Substitutions in a nanobody against thymidylate kinase

Target, thymidylate kinase: MSSGTGLFVTFEGGEGAGKSTQIRRLAESLRANGYDVLLTREPGGSSGAEAVRHVLLSGAAEAFGTRMEAILFAAARNDHVEEVIRPALAAQTVVLCDRFMDSSRVYQGVTGNLEAEFIETLQRVAVNGIVPDCTLILDLPATAGLERARRRGATADLGPDRYEKEELQTHEKRREAFLDIAAREPERCHVIDAMQAEETIATAIFAVVEHHLLPRETPTTAAGDAENRAEAAHE

Starting nanobody, numbered sequentially along the chain: QLQLVESGGGLVQAGGSMRLSCAASRNIGRLVVGWHRQAPGKQRELVAKIFNEDTSYADSVKGRFTISRDNTKNTVYLQMNSLKVEDTAVYYCAARDEQLEEEYWGQGTQVTVSS

None of these binders was made or tested; all structures and binding effects are predictions.

Round 1. The predicted interaction with the target benefited greatly from D97→L in CDR3. The starting nanobody could not be placed reliably on the target, whereas the variant rested L97 against target L57. A hydrophobic side chain probably suited this leucine better than a carboxylate, which is costly to bury. The substitution was kept.

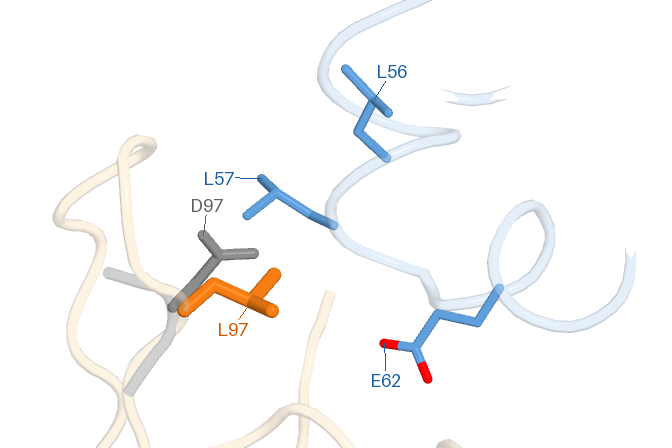
D97→L near target L56, L57 and E62, with the old side chain gray, the new one orange and target residues blue. Throughout, dashed lines are the polar contacts of just the one model drawn; a bond that most other predictions lack is treated as absent in the text.

Round 2. After E53→S in CDR2, the predicted affinity was about the same as that of the best design so far. E53 had no stable partner, and serine only grazed target E166, which binder D54 now also touched. The position seemed to contribute little, and E53 stayed.

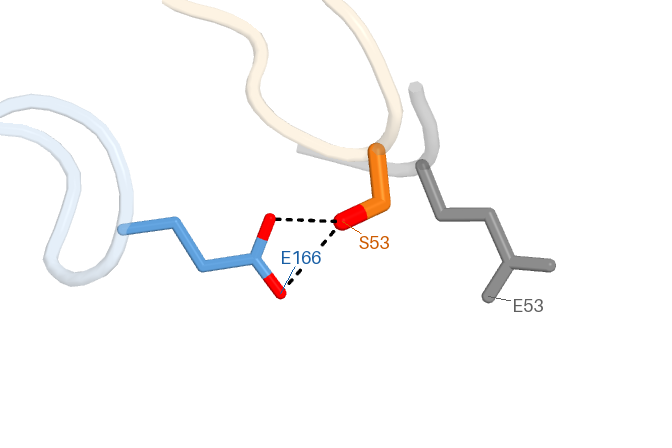
E53→S beside target E166.

Round 3. After L31→F in CDR1, the binder was predicted to bind more loosely. Unlike the leucine, which made no lasting contact, the ring reached target L57. However, binder R26 lost its hydrogen bond to that residue's backbone, its contact with target G59 and its salt bridge to target E62. These losses apparently outweighed the new packing, and L31 was retained.

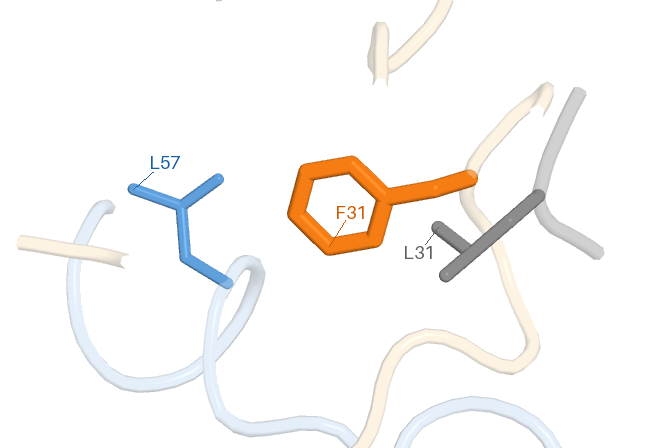
L31→F beside target L57.

Round 4. The modelled interaction suffered with R26→Y in CDR1. The arginine had bonded to the backbone of target L57, lain against S58 and G59, and paired with E62. The uncharged tyrosine kept none of this. Binder N27 also lost its hydrogen bond to target G59, and binder L100 its bond to target R53 and packing against F73, suggesting that R26 steadied the wider interface. R26 stayed.

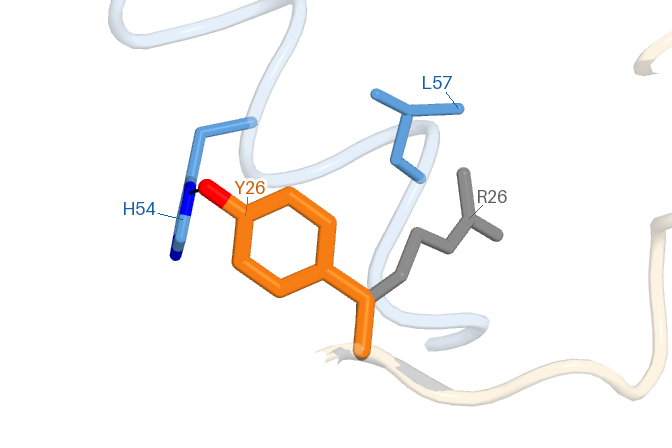
R26→Y near target H54 and L57, with the old binder superimposed on the new pose.

Round 5. After E101→S in CDR3, the computed affinity was essentially unchanged. The glutamate had formed salt bridges with target K19 and R99 but also sat near the acidic E15. Serine made no persistent contact, while binder E102 gained one with target R53. Relief from repulsion may have offset the lost bridges. The substitution was not adopted.

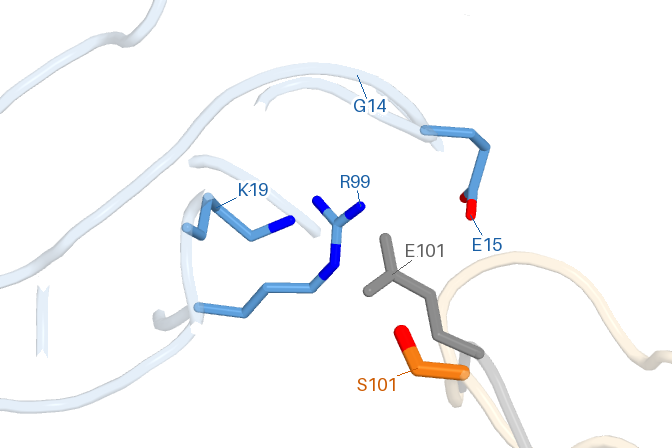
E101→S with target G14, E15, K19 and R99.

Round 6. After Y104→S in CDR3, the binder was expected to bind less tightly. The tyrosine had only brushed target L57, and losing so light a contact hardly explains the result. The cost may have been indirect: the backbone of binder L100 lost its hydrogen bond to target R53, although binder R26 gained one to the backbone of target L56. Y104 was retained.

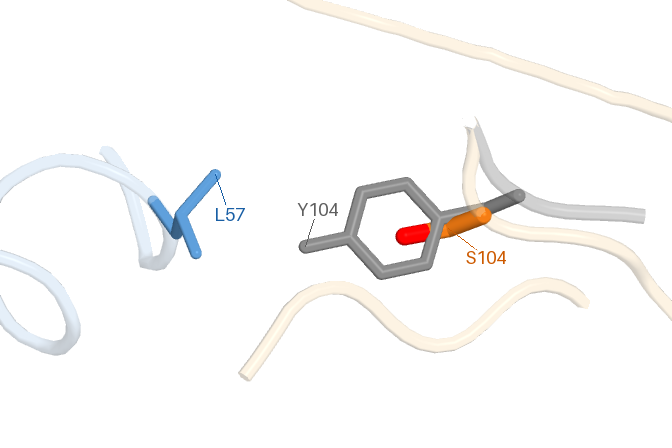
Y104→S beside target L57.

Round 7. The predicted interaction between the target and the R26→S variant suffered badly. Serine bonded to the backbone of target S58 but could not replace the salt bridge to E62. Binder N27 and L100 lost the same contacts as in round 4, while binder E98 gained one with target R174. Both rounds suggested that arginine's reach and charge mattered here, and R26 stayed.

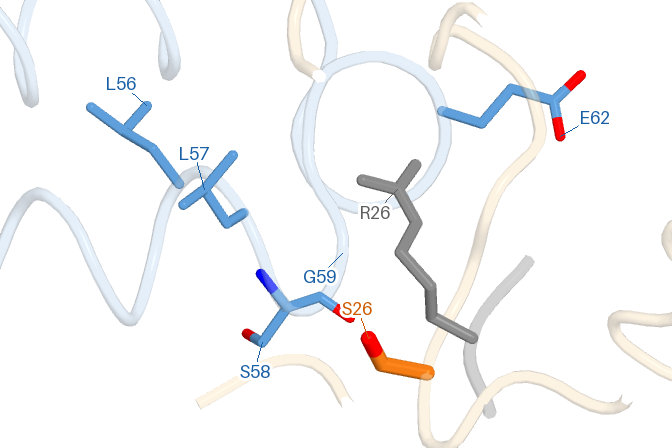
R26→S with target L56, L57, S58, G59 and E62.

Round 8. After R96→Y/E101→Q in CDR3, the predicted affinity was higher. Y96 replaced a salt bridge to target E15 with a hydrogen bond and packing. Q101 gave up the bridges to target K19 and R99, instead hydrogen-bonding to target K19 and D98 and resting against R99. A neutral amide can both donate and accept hydrogen bonds, which plausibly suited this patch of mixed charge. Binder D54, L100 and E102 gained contacts too. Neither substitution was tried alone, so neither can take the credit; both were carried forward.

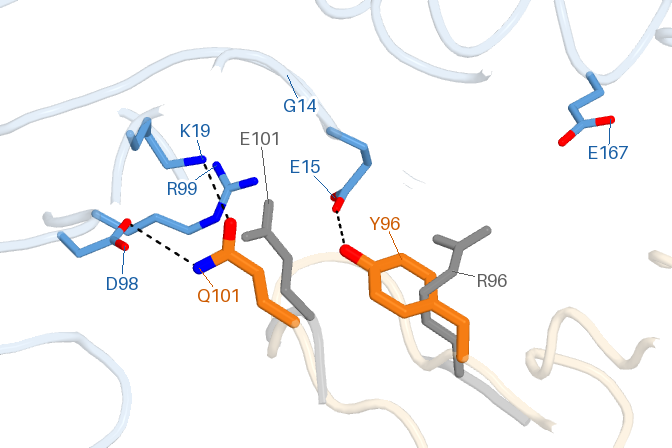
R96→Y/E101→Q with target G14, E15, K19, D98, R99 and E167.

Round 9. After R26→T/T55→K, the binder was predicted to bind far more loosely than the best design so far. Threonine kept only the arginine's contact with target G59, while position 55 in CDR2 merely skimmed target E164 before and after. The binder shifted, making some new contacts but losing hydrogen bonds from its Q99 and Q101 to target E15 and K19. Earlier rounds made the loss of R26 the likelier cause, though K55 may have contributed. Both substitutions were dropped.

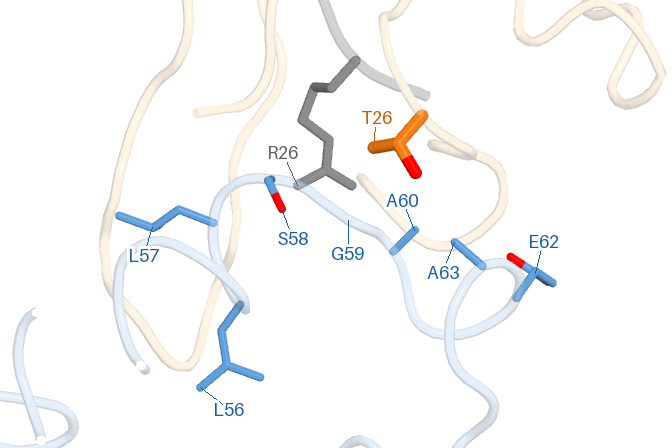
R26→T with target L56 through A60, E62 and A63.

Round 10. The modelled interaction benefited greatly from K49→Y in CDR2. The lysine had formed a salt bridge with target E167, but lay against the similarly charged R150. Tyrosine hydrogen-bonded to E167 and packed against it, R150 and L158. Binder V32 also met target R150, and framework residue L46 gained a backbone hydrogen bond to target T155 and contact with A156. The ring probably removed a repulsion while preserving a polar link. This became the best design so far.

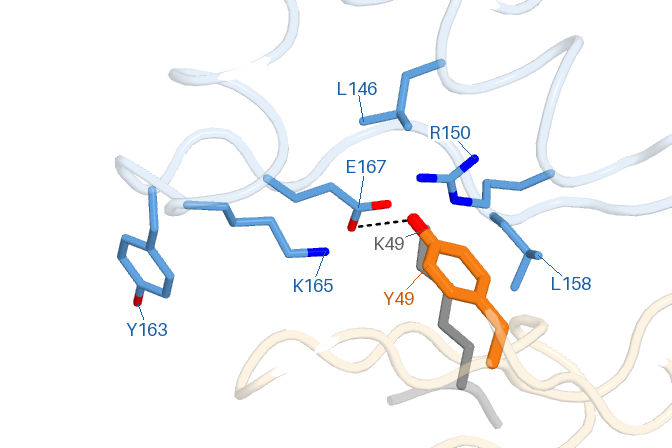
K49→Y with target L146, R150, L158, Y163, K165 and E167.

Round 11. After R26→N/Y49→F, the computed affinity was much lower. Asparagine bonded to the backbone of target S58, as serine had, without bridging to E62. Phenylalanine, lacking the hydroxyl, left target R150, L158 and E167 for Y163. Binder N27 lost its contacts with target G59 and E62, and binder R30 its salt bridge to target E69. With both sites disturbed, the hydroxyl's own contribution could not be judged. Neither substitution was kept.

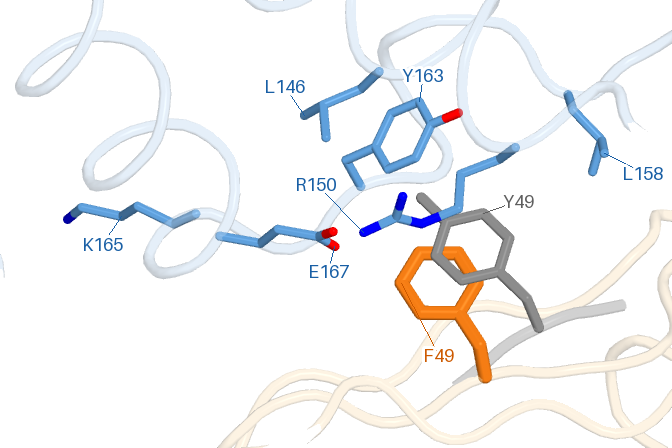
Y49→F with target L146, R150, L158, Y163, K165 and E167.

Round 12. After D54→S in CDR2, the binder was expected to bind about as before. The aspartate had bonded to the backbone of target E166 and E167, despite the latter's nearby negative charge. Serine bonded to target E164 instead, and binder T55 and S56 gained hydrogen bonds to target E164 and R162. One polar network seemingly replaced another of similar worth, and D54 stayed.

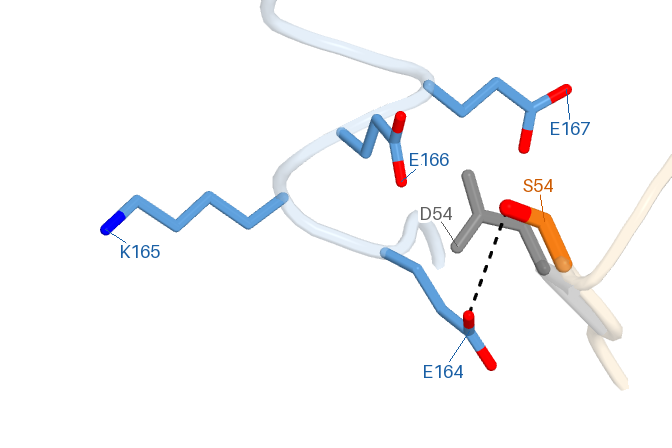
D54→S with target E164, K165, E166 and E167.

Round 13. The predicted interaction was largely unaffected by R30→K in CDR1. Lysine still lay against target E62 but lost the salt bridge to E69, while binder R44 gained contact with target A154. That bridge appeared dispensable, at least with a positive side chain still in place. The substitution was not adopted.

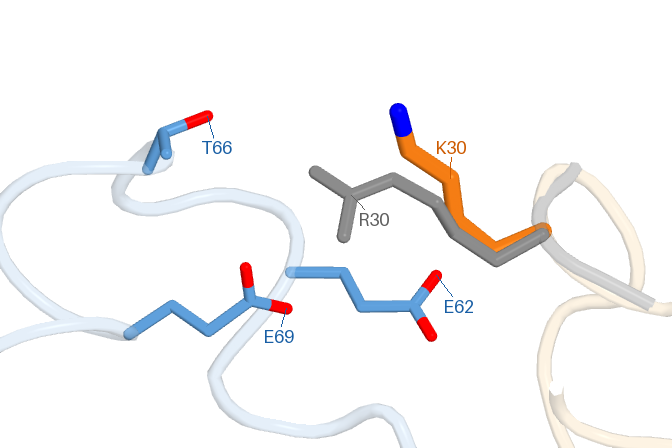
R30→K with target E62, T66 and E69.

Round 14. After Q99→M/Q101→N in CDR3, the predicted affinity was much lower. Methionine kept the backbone hydrogen bonds to target E15 and R99 and the packing against F73 and Y107. It also reached target S103, but lost the hydrogen bond to Q108. N101, one methylene shorter than glutamine, lost the bonds to target K19, D98 and R99. Binder N27 and R44 lost hydrogen bonds as well. Either substitution could have been responsible, especially as serine had been tolerated at 101 in an earlier background. Both were dropped.

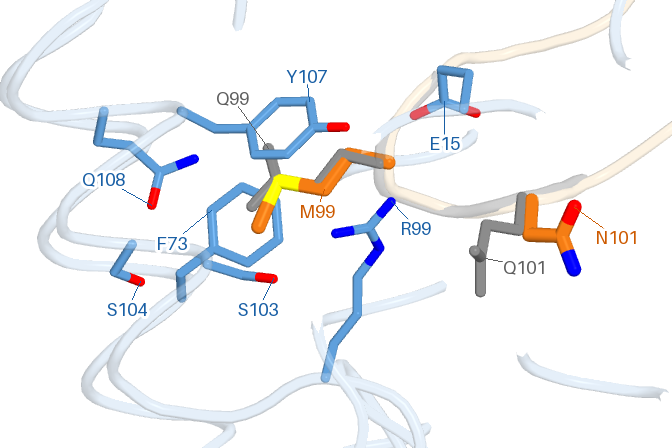
Q99→M/Q101→N with target E15, F73, R99, S103, S104, Y107 and Q108.

The best design overall came from round 10 and carried K49→Y/R96→Y/D97→L/E101→Q. It had a confidently modelled interface and was predicted to bind far better than the starting nanobody.

Final sequence: QLQLVESGGGLVQAGGSMRLSCAASRNIGRLVVGWHRQAPGKQRELVAYIFNEDTSYADSVKGRFTISRDNTKNTVYLQMNSLKVEDTAVYYCAAYLEQLQEEYWGQGTQVTVSS

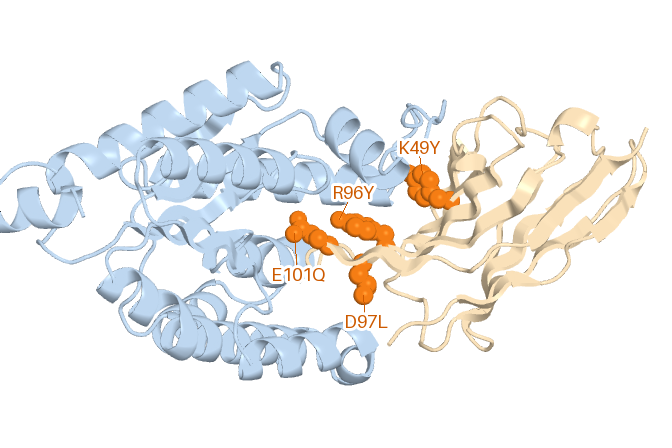
The final complex, with the target pale blue, the binder pale orange and side chains that differ from the start as orange spheres.

For this target, the predictions favor a CDR3 with hydrophobic side chains at 97 and 100 against target L57, and an acidic E98 pairing with target R150 and R174. They also favor neutral hydrogen-bonding side chains at binder 96, 99 and 101, though that evidence came from paired substitutions. In CDR1 they favor arginine at 26, reaching target E62 and the L57 backbone, and in CDR2 tyrosine at 49, between target R150 and E167. Binder positions 30, 53 and 54 tolerated the changes tried. The predictions argue against replacing R26, against aspartate at 97, lysine at 49, phenylalanine at 31 or serine at 104, and against combining methionine at 99 with asparagine at 101.